The starting design is a 116-residue nanobody that sits against a helix of its target, a DUF1828 domain-containing protein, and reaches the neighbouring loops and strands.

Target: MTYAELLLLSDHYDDEKEFLGDGYFRLRQKDGQHYELAYLKADACGTTSVNPQITVEVIDKKVRAVSLLDLFSTPVRNISESEATETLLEQELVALVLKFKAAKDL

Starting design: QVQLVESGGGLVRTGGSLRLSCAASGSTVKLLIFKWYRQAPGLQREWIATINSKGRVNYASSVEGRFTGSRENEETVYLYLNNLEPEDTAVYYCEVFVIGLEEFYWGQGTQVTVSS

Structure prediction before any mutation:
């Protein structure tokens, strides 16, 4: 994803989750360089669980996926960036970004 | 082009308050995302707050509860600095992202000095 695309999404979503279709969407800025994008589903306990949440890092206006958390999948996933996970994290980010864009016709 | 003007800096005593402003002007000033930063001497620039096009504000944990951002209109935002301490002394900068142009602009900064 591009930095301009991230900022566009951040203007359409906020840190309060929003129900759209069959799940919830959340996007929040964590600090000057980190954002979290999350899709959440209701679980059996009456709460919501991330499916997934991806943290991105912005350096020199370039966006990179650095972690993924999925508390809804079986088994749960908690993936940090590494040489072995870099491609997976970027593929998951592309999929999540498409979901965010589709939910609001962007 | 788009121009940014920060204002409202000055010298205040510990415990004092200031209101900073950032105003954008130019040919296209629509759908603007504002960010506040500060830089103290010898330190790296620190992100303080982001104000989106609808006036929603996100804060750095270091200033949450003491600083308040607000949006006056599409072109102007404020940053209220409360309970100021000497360590808040810095040049405060505004950055704007113009969504339609995909362009970034910076102001020249406004000095805030907090005396003991």
């Amino acid at each position: 994803m591009t930095y301009a695309e991230l900022l566009l999404l951040s203007d359409h979503y906020d840190d309060e989750k929003e129900f759209l279709g069959d799940g919830y969407f959340r996007l929040r800025q964590k600090d000057g360089q980190h954002y979290e994008l999350a899709y959440l589903k209701a679980d059996a306990c009456g709460t919501t669980s991330v499916n997934p949440q991806i943290t991105v890092e912005v350096i020199d206006k370039k966006v990179r996926a650095v972690s993924l958390l999925d508390l809804f999948s079986t088994p749960v996933r908690n993936i940090s960036e590494s040489e072995a996970t870099e491609t997976l994290l970027e593929q998951e980010l592309v999929a999540l970004v498409l979901k965010f864009k589709a939910a609001k016709d962007l | 082009q788009v121009q940014l003007v920060e204002s409202g800096g000055g010298l205040v005593r510990t415990g004092g308050s200031l209101r900073l402003s950032c105003a954008a002007s130019g040919s296209t000033v629509k759908l603007l995302i504002f960010k506040w930063y500060r830089q103290a001497p010898g330190l790296q620039r620190e992100w303080i707050a982001t104000i989106n096009s609808k006036g929603r504000v996100n804060y750095a944990s270091s200033v949450e509860g003491r600083f308040t951002g607000s949006r006056e209109n599409e072109e102007t935002v404020y940053l209220y600095l409360n309970n100021l301490e000497p360590e808040d002394t810095a040049v405060y900068y505004c950055e704007v992202f113009v969504i339609g142009l995909e362009e970034f602009y910076w102001g020249q900064g406004t000095q805030v000095t907090v005396s003991s």

All structures and outcomes here are computed predictions, untested by experiment. Residues are numbered sequentially along each chain, without an antibody numbering scheme.

The binder's Ile33 (CDR1) and Phe97, Ile99, Glu102 and Phe104 (CDR3) cover Tyr3, Ala4, Leu7 and Asp11 of the target helix. In CDR2, Ser53 and Lys54 hydrogen-bond to target Asp11, and Arg56 forms a salt bridge with target Asp14. Binder Lys35, Trp47 and Thr50 meet the target's strand region around Gln29 and Tyr35. Each trial modifies the best design so far, called the reference.

## Trial 1: Positions 35, 53 and 54

Lys35Arg, Ser53Ile and Lys54Arg in the binder are expected to lower affinity sharply. Lys35 hydrogen-bonds to target Tyr3 and Tyr35, where a bulkier arginine may fit poorly, and isoleucine lacks the hydroxyl that Ser53 offers target Asp11. The variant cannot be placed reliably, so its contacts are unknown.

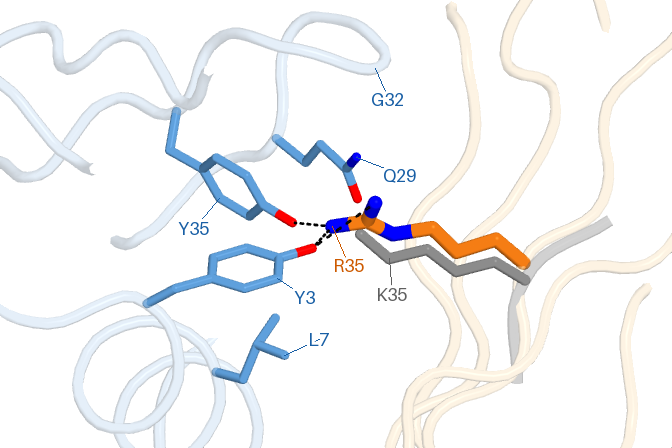
Lys35Arg near target Tyr3, Gln29 and Tyr35, with the old side chain gray, the new one orange and target residues blue. Each close-up shows one of several predicted models, with close polar atoms joined by dashes; the text follows the consensus of the predictions, so the two can differ.

## Trial 2: Positions 56 and 95

The prediction is that Arg56Glu with Glu95Gln greatly weakens binding. No dependable pose emerges, but reversing the charge at 56 would replace attraction to target Asp14 with repulsion. Glu95 only grazes target Lys61 in this reference.

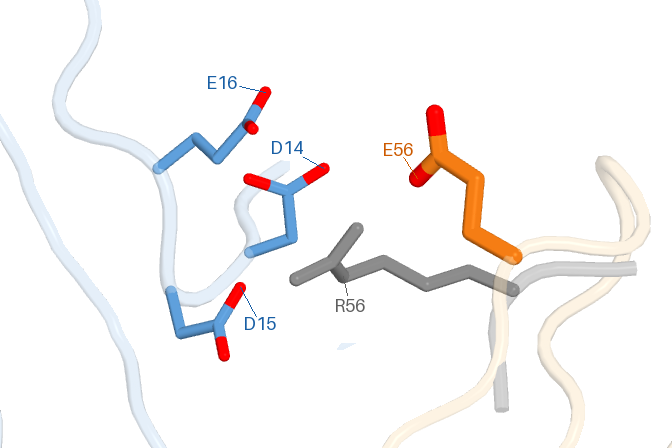
Arg56Glu beside target Asp14, Asp15 and Glu16.

## Trial 3: Positions 53 and 102

Ser53Arg and Glu102Val are predicted to make the nanobody bind far worse. Although arginine complements target Asp11 in charge, it may be too long to reproduce serine's close hydrogen bonds. Valine shortens the side chain resting on target Ala4. The new arrangement is uncertain.

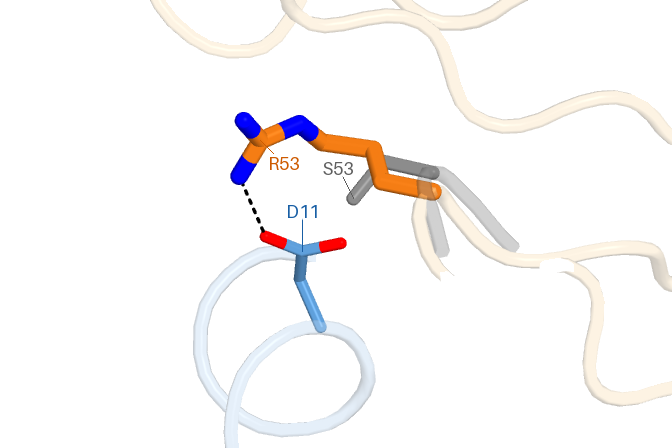
Ser53Arg beside target Asp11.

## Trial 4: Positions 97, 102 and 104

Against the target, Phe97His, Glu102Asp and Phe104Leu make for a worse predicted binder. The original residues cover target Tyr3, Ala4, Leu7 and Lys61. Smaller or more polar replacements plausibly cover this largely nonpolar patch less well, though no reliable pose confirms it.

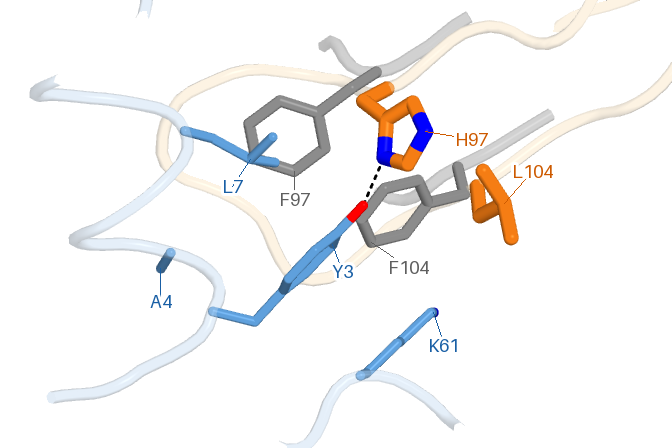
Phe97His and Phe104Leu with target Tyr3, Ala4, Leu7 and Lys61.

## Trial 5: Positions 52 and 53

Asn52Ser and Ser53Thr are expected to raise affinity. Threonine keeps both hydrogen bonds to target Asp11 and, with its extra methyl group, also packs against it. Position 52 remains marginal, while binder Lys54 loses its bond to that aspartate's backbone. Either mutation could supply the gain, and both enter the reference.

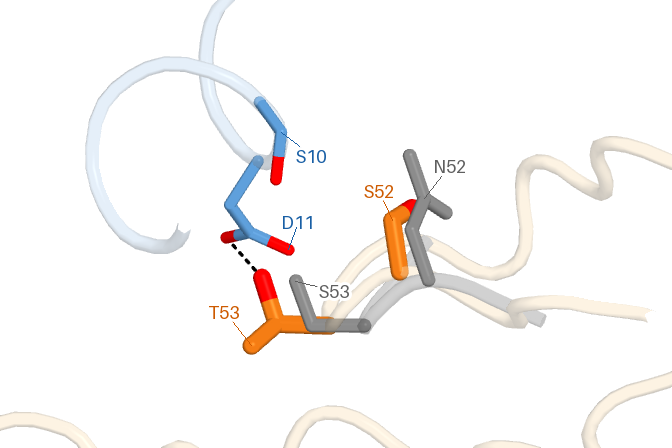
Ser53Thr and Asn52Ser beside target Ser10 and Asp11.

## Trial 6: Positions 29, 31 and 101

In the model, Val29Thr, Leu31Asn and Leu101Thr strengthen binding. All three make hydrophobic loop positions more polar, but none contacts the target consistently before or after. Binder Arg56 gains a hydrogen bond to the backbone of target Ser10, so the benefit may be indirect. All three are carried forward.

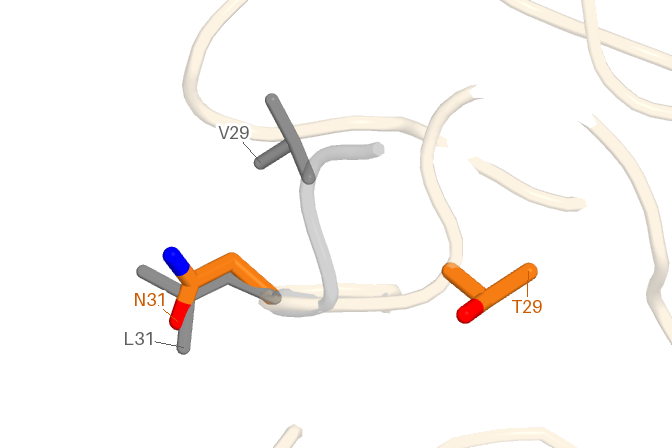
Val29Thr and Leu31Asn, with the old binder laid onto the new pose and no target residue near enough to draw.

## Trial 7: Positions 95 and 97

With Glu95Gly and Phe97Tyr, the nanobody is predicted to bind far worse. Glycine removes the salt bridge that Glu95 now forms with target Lys61, and tyrosine adds a hydroxyl to the ring lying on target Ala4 and Leu7. Either could be costly, but the variant's placement is unresolved.

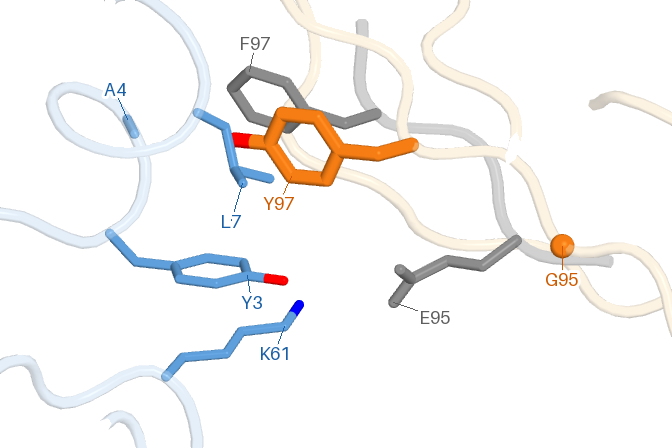
Phe97Tyr and Glu95Gly with target Tyr3, Ala4, Leu7 and Lys61.

## Trial 8: Positions 33, 56 and 104

Ile33Leu, Arg56Lys and Phe104Leu make for a much poorer binder in the model. Lysine keeps the salt bridge to target Asp14 but loses arginine's hydrogen bonds to the target backbone at Ser10 and Tyr13. Both leucines lose contact with target Leu7, and Leu104 also leaves target Tyr3. Binder Glu95 loses its salt bridge too. Conserving charge and hydrophobicity without shape appears insufficient.

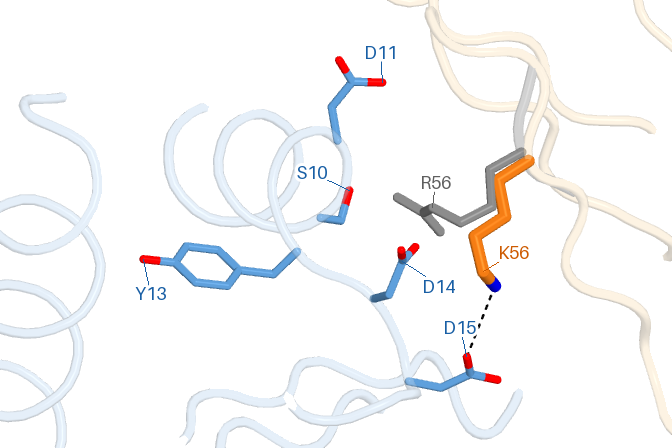
Arg56Lys near target Ser10, Tyr13 and Asp14.

## Trial 9: Positions 53 and 97

Thr53Ser and Phe97His are expected to lower affinity. Serine retains the hydrogen bonds to target Asp11 without the packing. Histidine still lies on target Ala4 and Leu7, though its polar ring probably suits them less, and binder Glu102 slips off target Ala4.

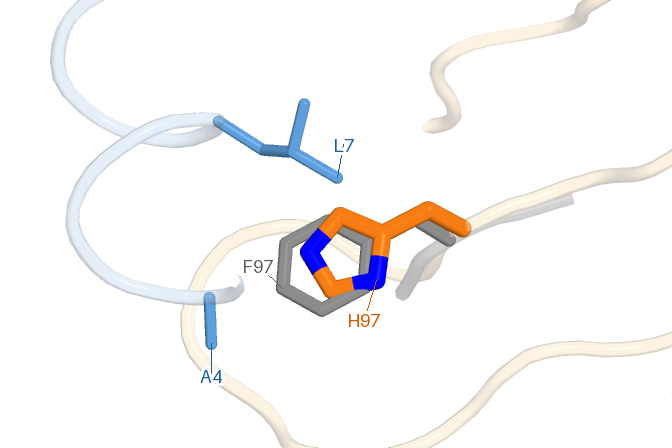
Phe97His against target Ala4 and Leu7.

## Trial 10: Positions 58 and 102

The prediction is that Asn58Arg with Glu102Leu weakens binding. Whereas asparagine only brushes target Asp15, arginine forms a salt bridge with it and hydrogen-bonds to the target backbone at Ser10, Tyr13 and Leu27. However, Leu102 scarcely reaches target Ala4, and binder Ile99 leaves target Asp11. New polar contacts may not repay lost helix packing.

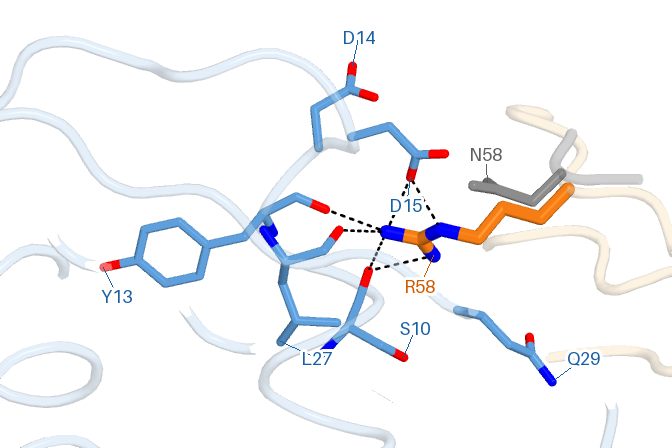
Asn58Arg among target Ser10, Tyr13, Asp15 and Leu27.

## Trial 11: Positions 29 and 53

Thr29Val and Thr53Ser leave predicted binding about the same, and the reference stands. Position 29 still lacks a lasting contact, and serine preserves the hydrogen bonds to target Asp11. Threonine's extra packing therefore seems dispensable, which points to Phe97His as the likelier liability in trial 9.

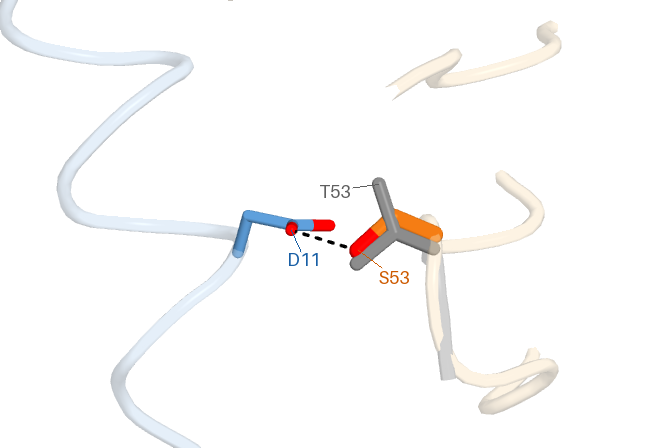
Thr53Ser beside target Asp11.

## Trial 12: Positions 33, 56 and 99

Against the target, Ile33Leu, Arg56Ser and Ile99Arg make for a far worse predicted binder. Serine cannot form a salt bridge with target Asp14, and both isoleucines that lean on target Asp11 are replaced. Without a trustworthy pose, these remain likely causes only.

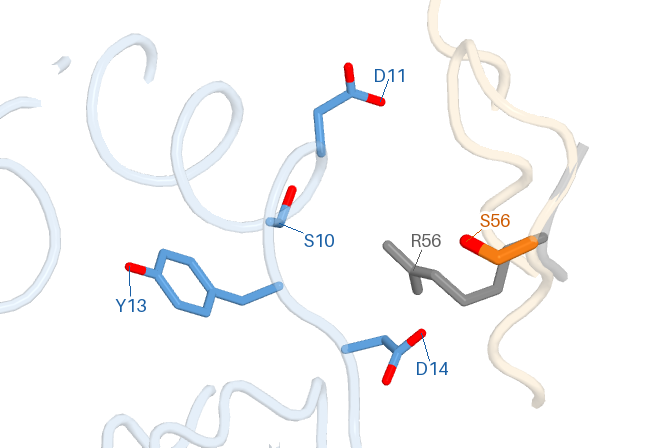
Arg56Ser near target Ser10, Asp11, Tyr13 and Asp14.

## Trial 13: Positions 52, 56 and 104

Ser52Tyr, Arg56Trp and Phe104Tyr are expected to reduce affinity greatly. The binding geometry is uncertain, but tryptophan removes the charge facing target Asp14, Tyr52 may crowd target Asp11, and Tyr104 could bring a hydroxyl into the packing around target Leu7.

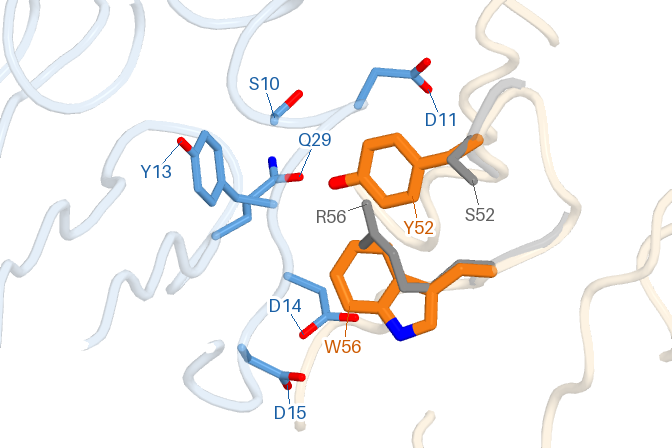
Arg56Trp and Ser52Tyr near target Asp11 and Asp14, with the variant laid onto the earlier design's pose.

## Trial 14: Positions 53 and 58

Thr53Pro with Asn58Ile is computed to weaken binding severely. Proline has neither a backbone NH nor a hydroxyl, so it probably forfeits threonine's bonds to target Asp11. Asn58 has only a glancing contact with target Asp15 to lose. The variant finds no convincing pose.

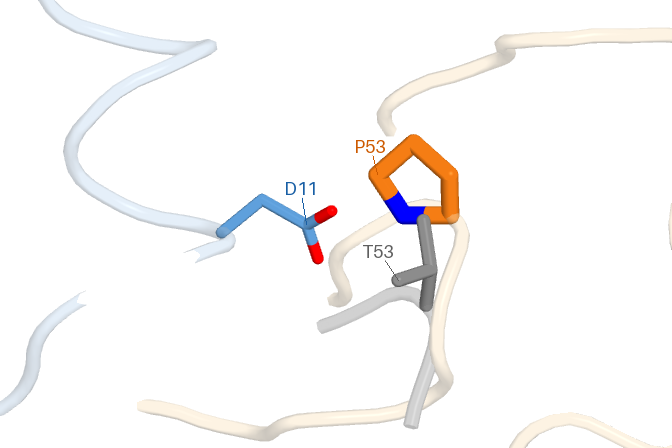
Thr53Pro beside target Asp11.

## Trial 15: Positions 56 and 104

Arg56Phe and Phe104Asn are predicted to make the nanobody bind far worse. Its new contacts cannot be assigned, but the chemistry looks mismatched twice: a nonpolar ring replaces the partner of target Asp14, and a small amide replaces the ring on target Tyr3 and Leu7.

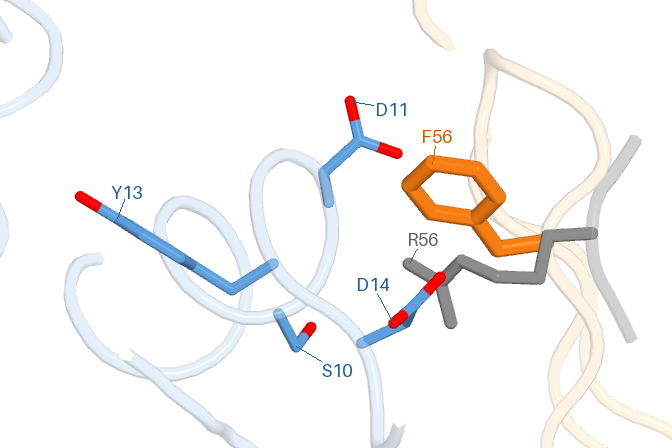
Arg56Phe near target Ser10, Tyr13 and Asp14.

## Trial 16: Positions 33 and 104

Ile33Ala and Phe104Tyr make for a much weaker modelled binder. Alanine hardly reaches target Leu7, and tyrosine keeps only the contact with target Lys61. The interface rearranges: binder Phe97 gains target Tyr3, Ile99 shifts from target Asp11 to Leu7, and binder Lys54 settles against that aspartate. Arg56 loses both bonds to the target backbone, and the gains apparently fail to compensate.

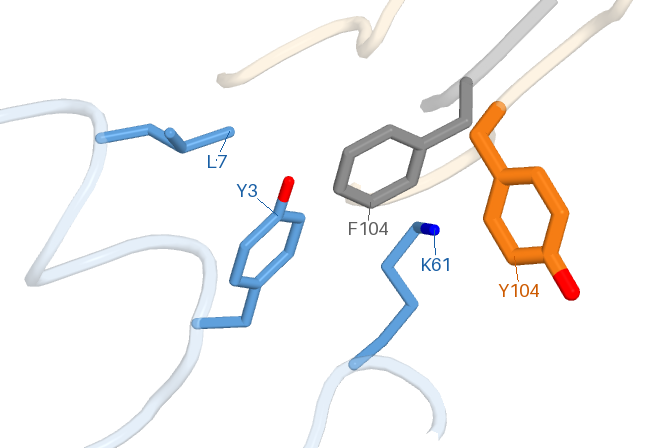
Phe104Tyr with target Tyr3, Leu7 and Lys61.

## Trial 17: Positions 52, 56 and 99

Ser52Gly, Arg56Tyr and Ile99Leu are expected to lower affinity steeply. Tyrosine rests on target Asp14 and hydrogen-bonds to target Asp15, probably a poor exchange for arginine's salt bridge and backbone bonds. Position 99 moves from target Asp11 to Leu8, while 52 stays peripheral.

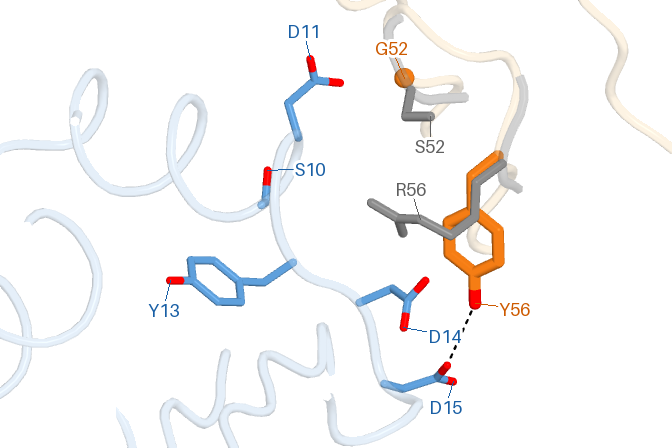
Arg56Tyr and Ser52Gly near target Asp11, Asp14 and Asp15.

## Trial 18: Positions 28 and 31

The prediction is that Thr28Asp and Asn31Gly leave binding essentially unchanged. Neither CDR1 position engages the target steadily in either design, which may explain the tolerance. The reference is retained.

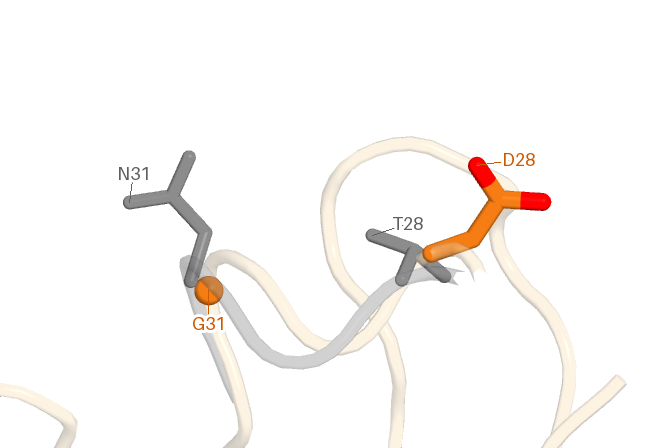
Thr28Asp and Asn31Gly, with no target residue near enough to draw.

## Trial 19: Positions 34 and 58

Phe34Met and Asn58Ser are predicted to make the nanobody bind better, and both are kept. Position 34 has no persistent target contact before or after, and serine gives up asparagine's faint touch on target Asp15. The contacts do not explain this gain.

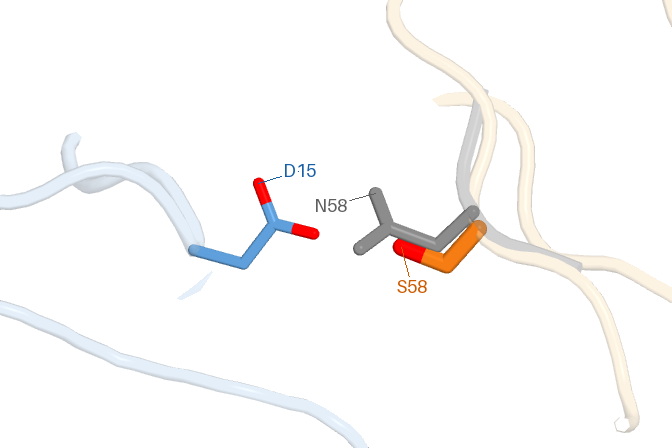
Asn58Ser near target Asp15.

## The resulting design

The best design comes from trial 19 and carries Val29Thr, Leu31Asn, Phe34Met, Asn52Ser, Ser53Thr, Asn58Ser and Leu101Thr. It is predicted to bind far better than the start, with moderate confidence in its interface.

Final design: QVQLVESGGGLVRTGGSLRLSCAASGSTTKNLIMKWYRQAPGLQREWIATISTKGRVSYASSVEGRFTGSRENEETVYLYLNNLEPEDTAVYYCEVFVIGTEEFYWGQGTQVTVSS

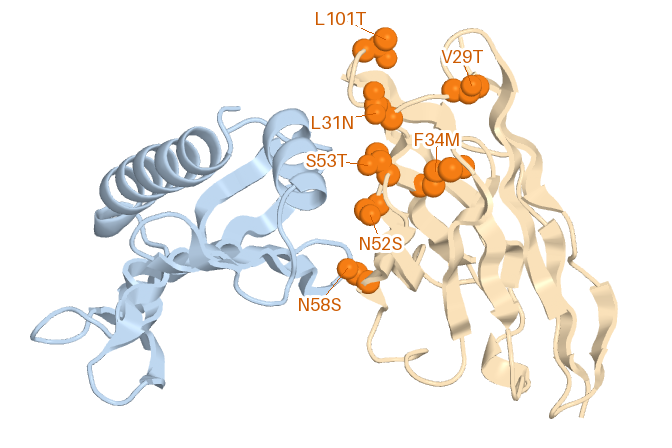
The final complex, with the target pale blue, the binder pale orange and side chains that differ from the start as orange spheres.

The predictions favor close hydrophobic packing on the target helix, with isoleucines at binder positions 33 and 99 and phenylalanines at 97 and 104. For the target's acidic patch, they favor a small hydroxyl residue at 53 to bond with Asp11, and arginine at 56 to engage both Asp14 and the nearby backbone. Binder Lys35, Trp47, Thr50 and Glu102 complete the interface, although Trp47 and Thr50 are never varied.

Because mutations come in groups, individual preferences remain inferences. The predicted gains come mostly from smaller or more polar residues around the edge of an intact interface. The changes to avoid are replacing Arg56, even with lysine, putting proline or a bulky residue at 53, and shrinking, reshaping or adding polarity to the hydrophobic side chains that cover the helix.